# Substitutions in an antibody Fv against a glutathione S-transferase domain

A helical aspartate stood out at this site, hydrogen-bonded by two heavy-chain loops of the starting antibody Fv. It belonged to the target, the N-terminal domain of a Coriobacteriales glutathione S-transferase. All structures and binding effects were computed, not measured.

Target sequence: MANFDDLKLYVLPGCPFCAKVDAFLDEHDIQIEHLDVTQGTNGDDLVRIGGKRQCPCLLIDGKPMYESGDIIDYLAGRIGADAPKHEGGGACHFVPGGGHVCD

Starting Fv: VH: EVQLVESGGGLVQPGGSLRLSCAASGFTFSSRGMSWVRQAPGKGLEWVANINKDGSEKYYLDSLKGRFTISRDNAKNSLYLQMNSLRAEDTAVYYCARGPRTLPGVLYPWGQGTLVTVSS VL: DIQMTQSPSSLSASVGDRVTITCRASQGIFFYLAWYQQKPGKAPKLLLYAAMFLQSGVPSRFSGSGSGTDFTLTISSLQPEDFATYYCQQHKSAPWTFGQGTKVEIK

Here is the predicted structure of the unmutated complex.
Amino acid sequence: MANFDDLKLYVLPGCPFCAKVDAFLDEHDIQIEHLDVTQGTNGDDLVRIGGKRQCPCLLIDGKPMYESGDIIDYLAGRIGADAPKHEGGGACHFVPGGGHVCD
Amino acid sequence: EVQLVESGGGLVQPGGSLRLSCAASGFTFSSRGMSWVRQAPGKGLEWVANINKDGSEKYYLDSLKGRFTISRDNAKNSLYLQMNSLRAEDTAVYYCARGPRTLPGVLYPWGQGTLVTVSS
Amino acid sequence: DIQMTQSPSSLSASVGDRVTITCRASQGIFFYLAWYQQKPGKAPKLLLYAAMFLQSGVPSRFSGSGSGTDFTLTISSLQPEDFATYYCQQHKSAPWTFGQGTKVEIK
């Protein structure tokens, strides 16, 4: 099993673009730590690290990458697979105290 | 290639028991939750049970609780369904299906199924 | 439990037709809806997940939409291999319940 300990994924429950990344992870047996932005300080940490209240966001050695399409392209490149066709990235935007809007 | 192959189905009298098996290959079996789903003849799909990757959590359709037991043997890459006190309404094709690691509830791939017939 | 209701139960259509199947959840499931295709004597095949995303290898004539409680599967131009029964399934919380199915038949 390949090592992905340098990767962490910020996710938002109910976000279809987070689900799209998760489906890619499952298809390719990629296991990555998930950080739910509604739990603990994760949402505030994401804003501090990446600058946006937006999911999904992949941390690569702590460096943020937003947008589901870009994240999938990165992961595909890392494992030597072809990226699925997509029309750019997608994301959900969340607010303090709950609520969100998806693209 | 991921493959799931069910076995152990057959004809059984009401009140009888059967043990279904599902042999898995082509993926790391111990890293995935697994489900049984059934389909009565001419009817729709009904989720039966789920077991998480290490077998520590098991979930059942409420009406089947106490009669059916899901289990797994990760060393043998095998999933099981023990079915006791069988009734005519348990007659169905039983599918095993792989759950995703991270995205809950989506089932892919499925085996080809094994037929269980409960009849006098 | 979350109940899933599909409409219609069956439909007849010709090759080339646009086909729409609906699915309603008894409570909110956000986007956690999957669509499966099943041909006679075969296991179900995953078509879409999270309401709108195609599983790998599924033709682009299939599309999905909706959120919350109301969802739609659309086949933009029906092909001969698309005559099958289609099931929706919520994948938000166990028990992961299915709709009763919609049989798509040749006219």

HC and LC mark the binder's heavy and light chains, each numbered sequentially; residues without a prefix belong to the target. Initially, the heavy chain met an acidic stretch comprising D22, D29 and that aspartate, D26, while light-chain aromatics covered G14, P16, F17 and K20.

## Round 1: HC R101P and T102A

Following HC R101P and T102A, the target was predicted to be bound worse than by the starting design. HC R101 had formed a salt bridge with D29 and a hydrogen bond to the I30 backbone, while HC T102 had hydrogen-bonded to D26 and the D22 backbone. The variant could not be placed reliably. Losing polar side chains probably hurt, but the two effects could not be separated.

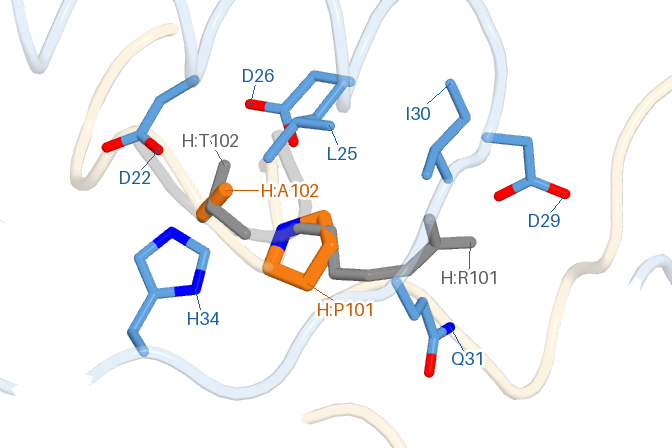
HC R101P and T102A, with old side chains gray, new ones orange, and target residues including D22, D26 and D29 blue. Throughout, dashed lines are the polar contacts of just the one model drawn; only those that persist from model to model count as bonds in the text.

## Round 2: LC F53I

Predicted affinity with LC F53I declined from that of the starting design. The phenylalanine in CDR-L2 had rested against P16, F17 and K20. No dependable pose emerged, but a smaller, branched isoleucine plausibly covered that surface less well than a flat ring.

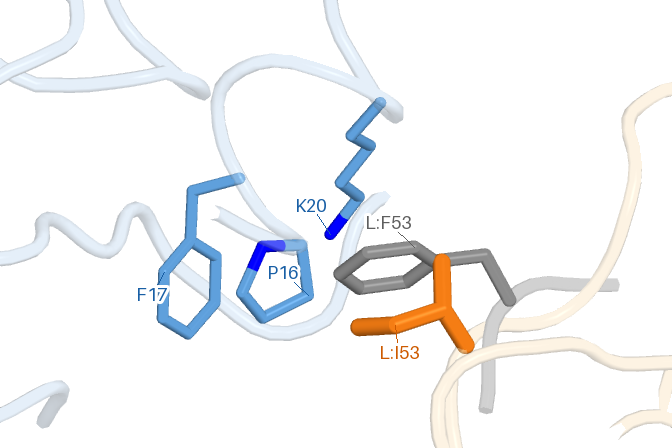
LC F53I beside P16, F17 and K20.

## Round 3: HC P100R

Relative to the starting design, HC P100R made the modelled interaction weaker. The proline had only grazed D26, and the variant's placement was uncertain, so contacts did not explain the loss. Proline's rigidity may have helped shape CDR-H3.

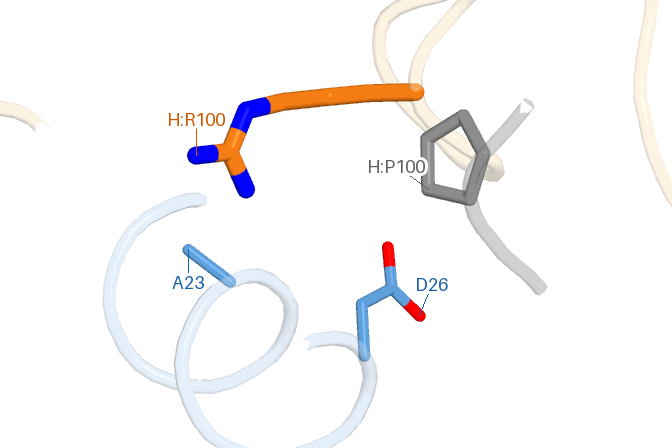
HC P100R near A23 and D26.

## Round 4: HC Y108P

After HC Y108P, the target was expected to be bound less well than by the starting design. This CDR-H3 tyrosine had made only marginal contact with E27, and the variant gave no trustworthy pose. Proline, which restricts the backbone and lacks an amide hydrogen, may have distorted the loop.

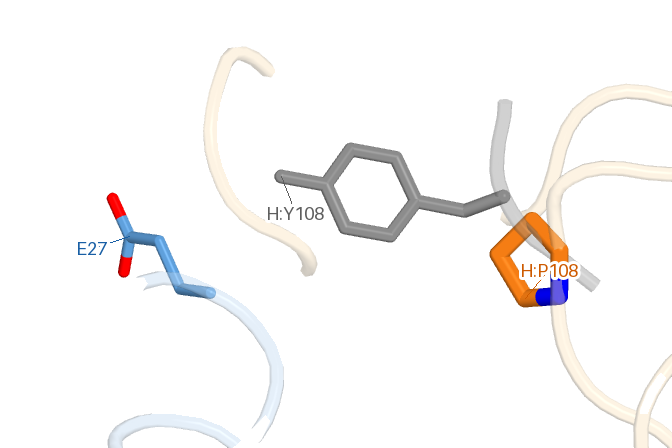
HC Y108P near E27.

## Round 5: HC S31H

Computed affinity with HC S31H improved greatly over the starting design. The CDR-H1 serine had lacked a stable contact, whereas histidine lay against D29 and hydrogen-bonded to it, apparently supplying the reach that serine lacked. HC R101 also traded its hydrogen bond to the I30 backbone for one to Q31. The substitution was carried forward.

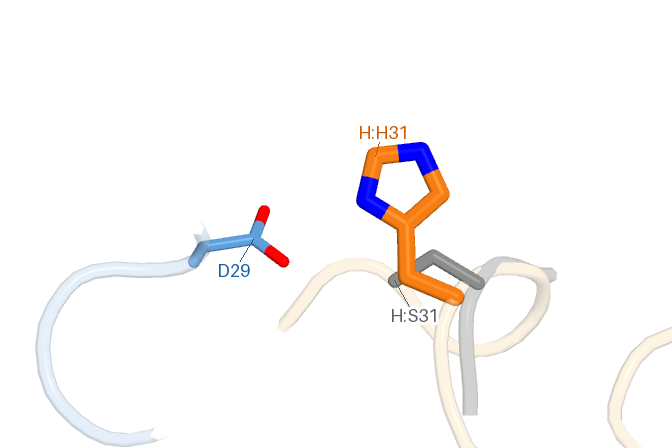
HC S31H beside D29.

## Round 6: LC F31I

Relative to the best design so far, LC F31I weakened the predicted interaction. The CDR-L1 phenylalanine had packed against P16, which isoleucine only brushed. The Fv shifted, giving HC R32 and HC R98 salt bridges with D26 but separating HC H31 from D29. The new charge pairs evidently did not make up for the losses.

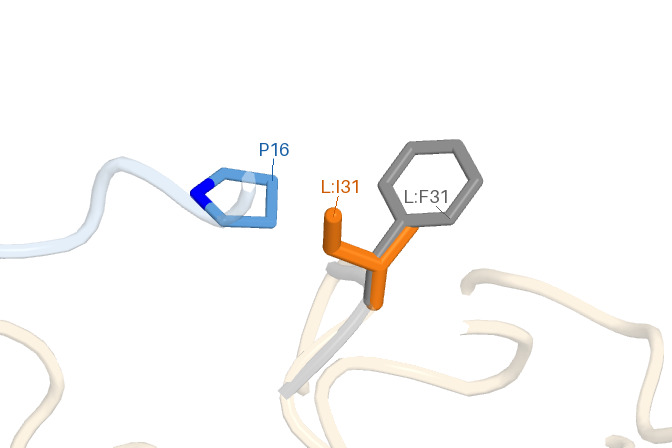
LC F31I near P16, with the old binder superimposed on the new pose.

## Round 7: LC Y32H

Following LC Y32H, the target was predicted to be bound far worse than by the best design so far. The CDR-L1 tyrosine had covered G14 and hydrogen-bonded to its backbone. The variant had no reliable placement, but histidine was perhaps too short to do both.

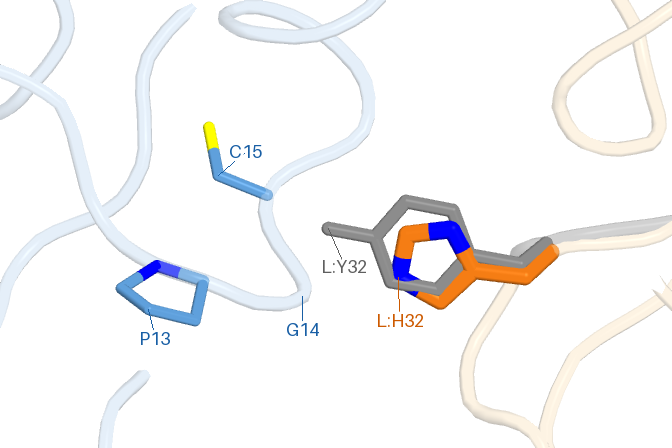
LC Y32H near P13, G14 and C15, with the variant overlaid on the earlier pose.

## Round 8: HC H31K and P100T

Modelled affinity with HC H31K and P100T fell far below the best design so far. Lysine kept none of histidine's hold on D29, and threonine skimmed A19 where proline had skimmed D26. In the shifted pose, HC R32 and HC R98 gained salt bridges with D26, while HC R101 lost its own with D29. Neither substitution could be blamed alone, but a positive charge had not guaranteed contact with this acidic patch.

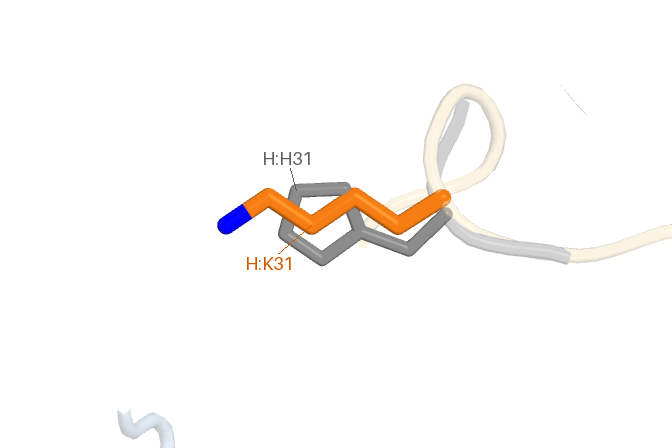
HC H31K, with the old binder superimposed on the new pose and no target residue near enough to draw.

## Round 9: LC S56A

Relative to the best design so far, LC S56A left the predicted interaction about as strong. This CDR-L2 serine had hydrogen-bonded to E27 at the start but by now scarcely reached it, and alanine made no lasting contact. The hydroxyl appeared dispensable, though serine was retained.

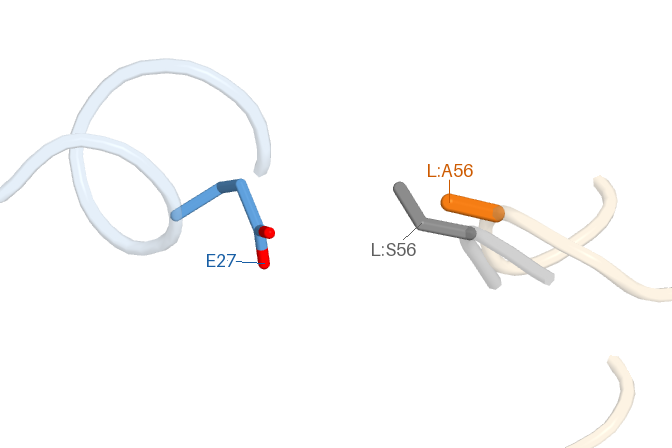
LC S56A near E27.

## Round 10: LC A50Y

After LC A50Y, the target was expected to be bound much worse than by the best design so far. The CDR-L2 alanine, which lay against P16 at the start, lightly touched A19 at this stage. No credible pose was found for tyrosine, whose ring may have been too bulky for the space.

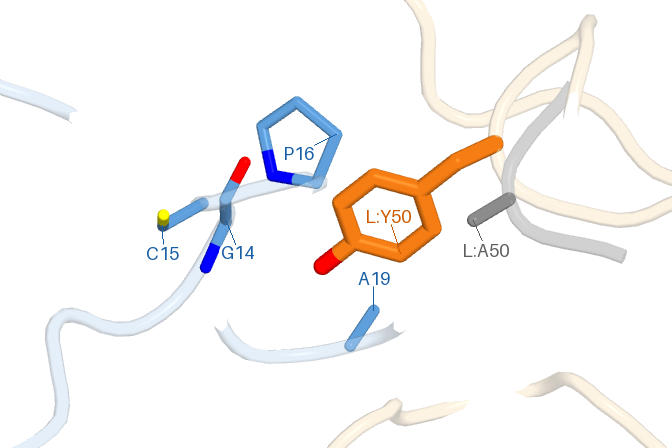
LC A50Y beside G14, C15, P16 and A19.

## Round 11: HC T102Y

Predicted affinity with HC T102Y improved over the best design so far. Tyrosine preserved threonine's packing against D22 and H34 and its main-chain hydrogen bond to D26. It gave up the side-chain bond to D26, but reached L25 and Q31 and hydrogen-bonded to the I32 backbone. HC R101 gained a main-chain bond to D26 while losing its salt bridge and hydrogen bond with D29. The broader coverage probably outweighed these losses, and the substitution was kept.

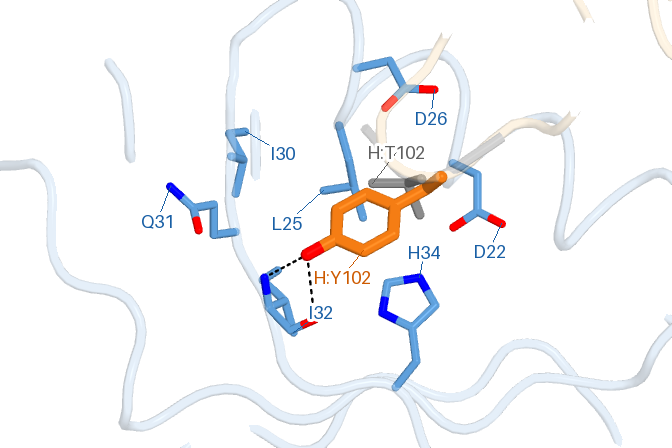
HC T102Y among D22, L25, D26, Q31, I32 and H34.

## Round 12: HC R32H and K53D

Relative to the best design so far, HC R32H and K53D strengthened the computed interaction. Arginine's hydrogen bond to the D26 backbone gave way to glancing histidine contacts with D26 and D29. HC position 53, in CDR-H2, had no steady contact before or after. The gains lay elsewhere: HC T28 hydrogen-bonded to D29, HC H31 did so to Q31, and HC P100 settled against D26. The benefit thus seemed indirect and could not be assigned to either substitution. Both were carried forward.

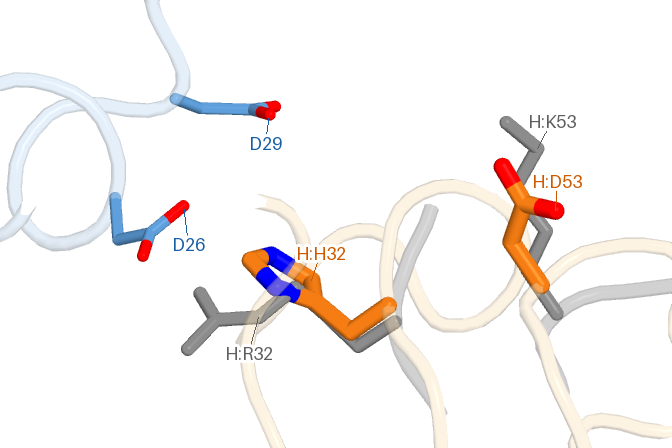
HC R32H and K53D, shown with target residues D26 and D29.

## Round 13: HC Y102R

Following HC Y102R, the target was predicted to be bound far worse than by the best design so far. Arginine kept the hydrogen bonds to D26 and I32 and added one to H34, but lost the packing against L25 and Q31. Its neighbours HC R101 and HC L103 also lost their main-chain bonds to D26. The ring's fit apparently mattered more than a complementary charge.

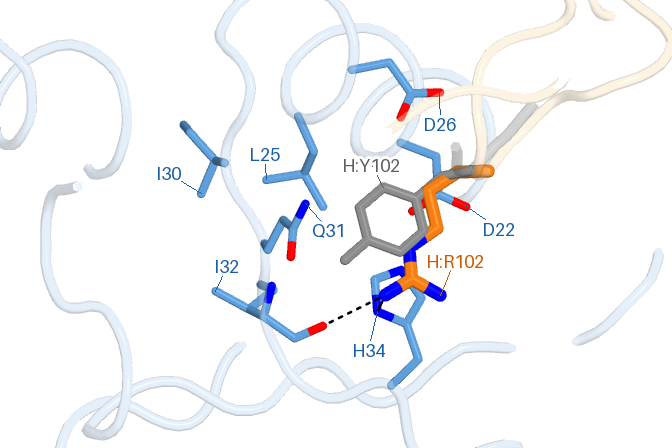
HC Y102R among D22, L25, D26, Q31, I32 and H34.

## Round 14: HC Y108E

Expected affinity with HC Y108E dropped sharply from the best design so far. Tyrosine had loosely bordered A23, D26 and E27, while glutamate held no contact. Packing was also lost between HC L103 and D22, and between LC F30 and target H100. Charge repulsion was possible, but the earlier loss with proline suggested that tyrosine also supported the loop.

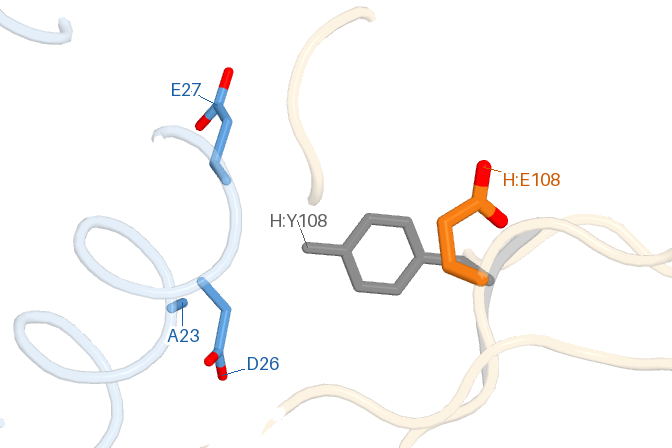
HC Y108E near A23, D26 and E27.

## Round 15: HC Y102E

Relative to the best design so far, HC Y102E made the modelled interaction much weaker. Tyrosine had spanned D22, L25, D26, Q31 and H34, and the variant could not be positioned with confidence. Glutamate probably sacrificed that packing while bringing negative charge close to the aspartates.

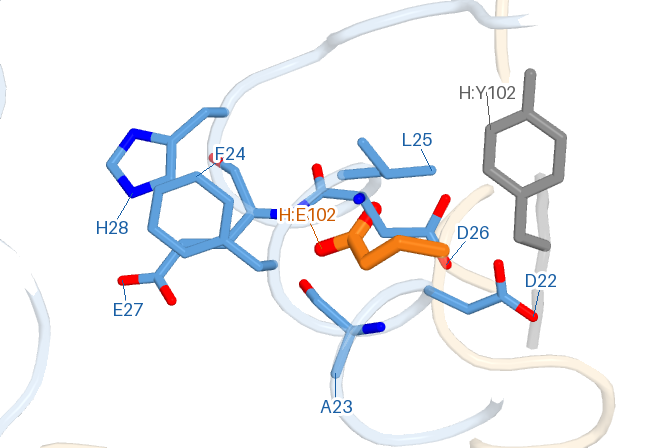
HC Y102E near D22, L25, D26 and E27, with the variant overlaid on the earlier pose.

## Round 16: HC H31D and R101P

After HC H31D and R101P, the target was expected to be bound far worse than by the best design so far. Histidine had hydrogen-bonded to D29 and Q31, and arginine to Q31 and, through its main chain, D26. The new pose was uncertain. Aspartate might have repelled D29, and proline cannot donate a backbone hydrogen bond, but neither effect was isolated.

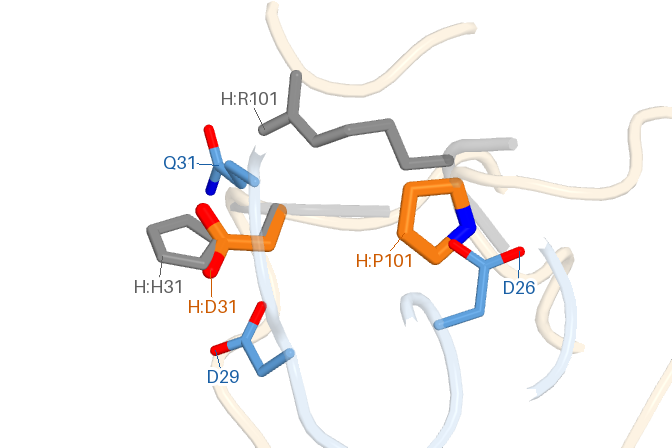
HC H31D and R101P near D26, D29 and Q31, with the variant overlaid on the earlier pose.

## Round 17: LC F30L

Predicted affinity with LC F30L showed no real departure from the best design so far. Leucine maintained this CDR-L1 position's packing against G14 and lost that against target H100, suggesting that the latter contributed little. Phenylalanine was retained.

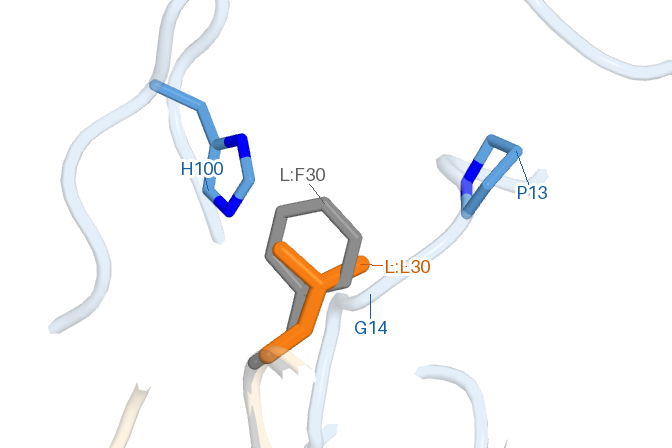
LC F30L beside target residues P13, G14 and H100.

## The final design

The overall best design carried HC S31H, HC R32H, HC K53D and HC T102Y. It was predicted to bind far better than the starting Fv, with a confidently modelled interface.

Final Fv: VH: EVQLVESGGGLVQPGGSLRLSCAASGFTFSHHGMSWVRQAPGKGLEWVANINDDGSEKYYLDSLKGRFTISRDNAKNSLYLQMNSLRAEDTAVYYCARGPRYLPGVLYPWGQGTLVTVSS VL: DIQMTQSPSSLSASVGDRVTITCRASQGIFFYLAWYQQKPGKAPKLLLYAAMFLQSGVPSRFSGSGSGTDFTLTISSLQPEDFATYYCQQHKSAPWTFGQGTKVEIK

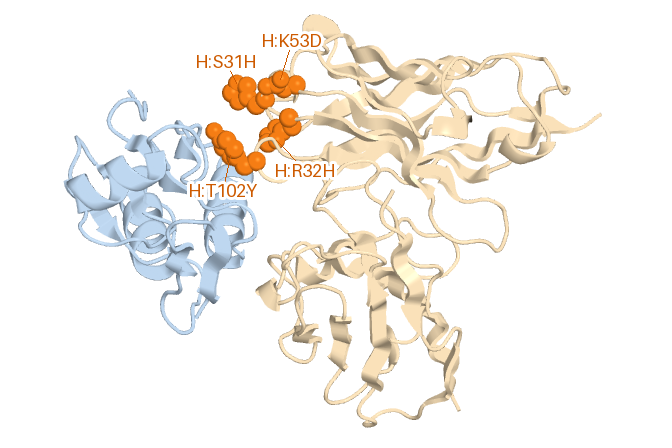
The final complex, with the target pale blue, the binder pale orange and the substituted side chains as orange spheres.

## What the target wanted

Along the acidic helix, the predictions favored hydrogen bonding and close fit over added positive charge. The main chain of HC residues 101 to 103 held D26, a tyrosine at HC 102 reached across L25 and Q31 to I32, and a histidine at HC 31 engaged D29 and Q31. HC H32 and HC D53 were favored as a pair, while HC P100 and HC Y108 seemed worth keeping for loop shape.

Around G14 and P16, the predictions favored phenylalanines at LC 31 and LC 53, tyrosine at LC 32 and a small residue at LC 50. LC 30 tolerated leucine and LC 56 alanine. The changes to avoid were shrinking the rings at LC 31, 32 and 53, adding bulk at LC 50, and placing either charge at HC 102 or an acid at HC 108. Every variant with a new proline in CDR-H3 was also predicted to bind worse.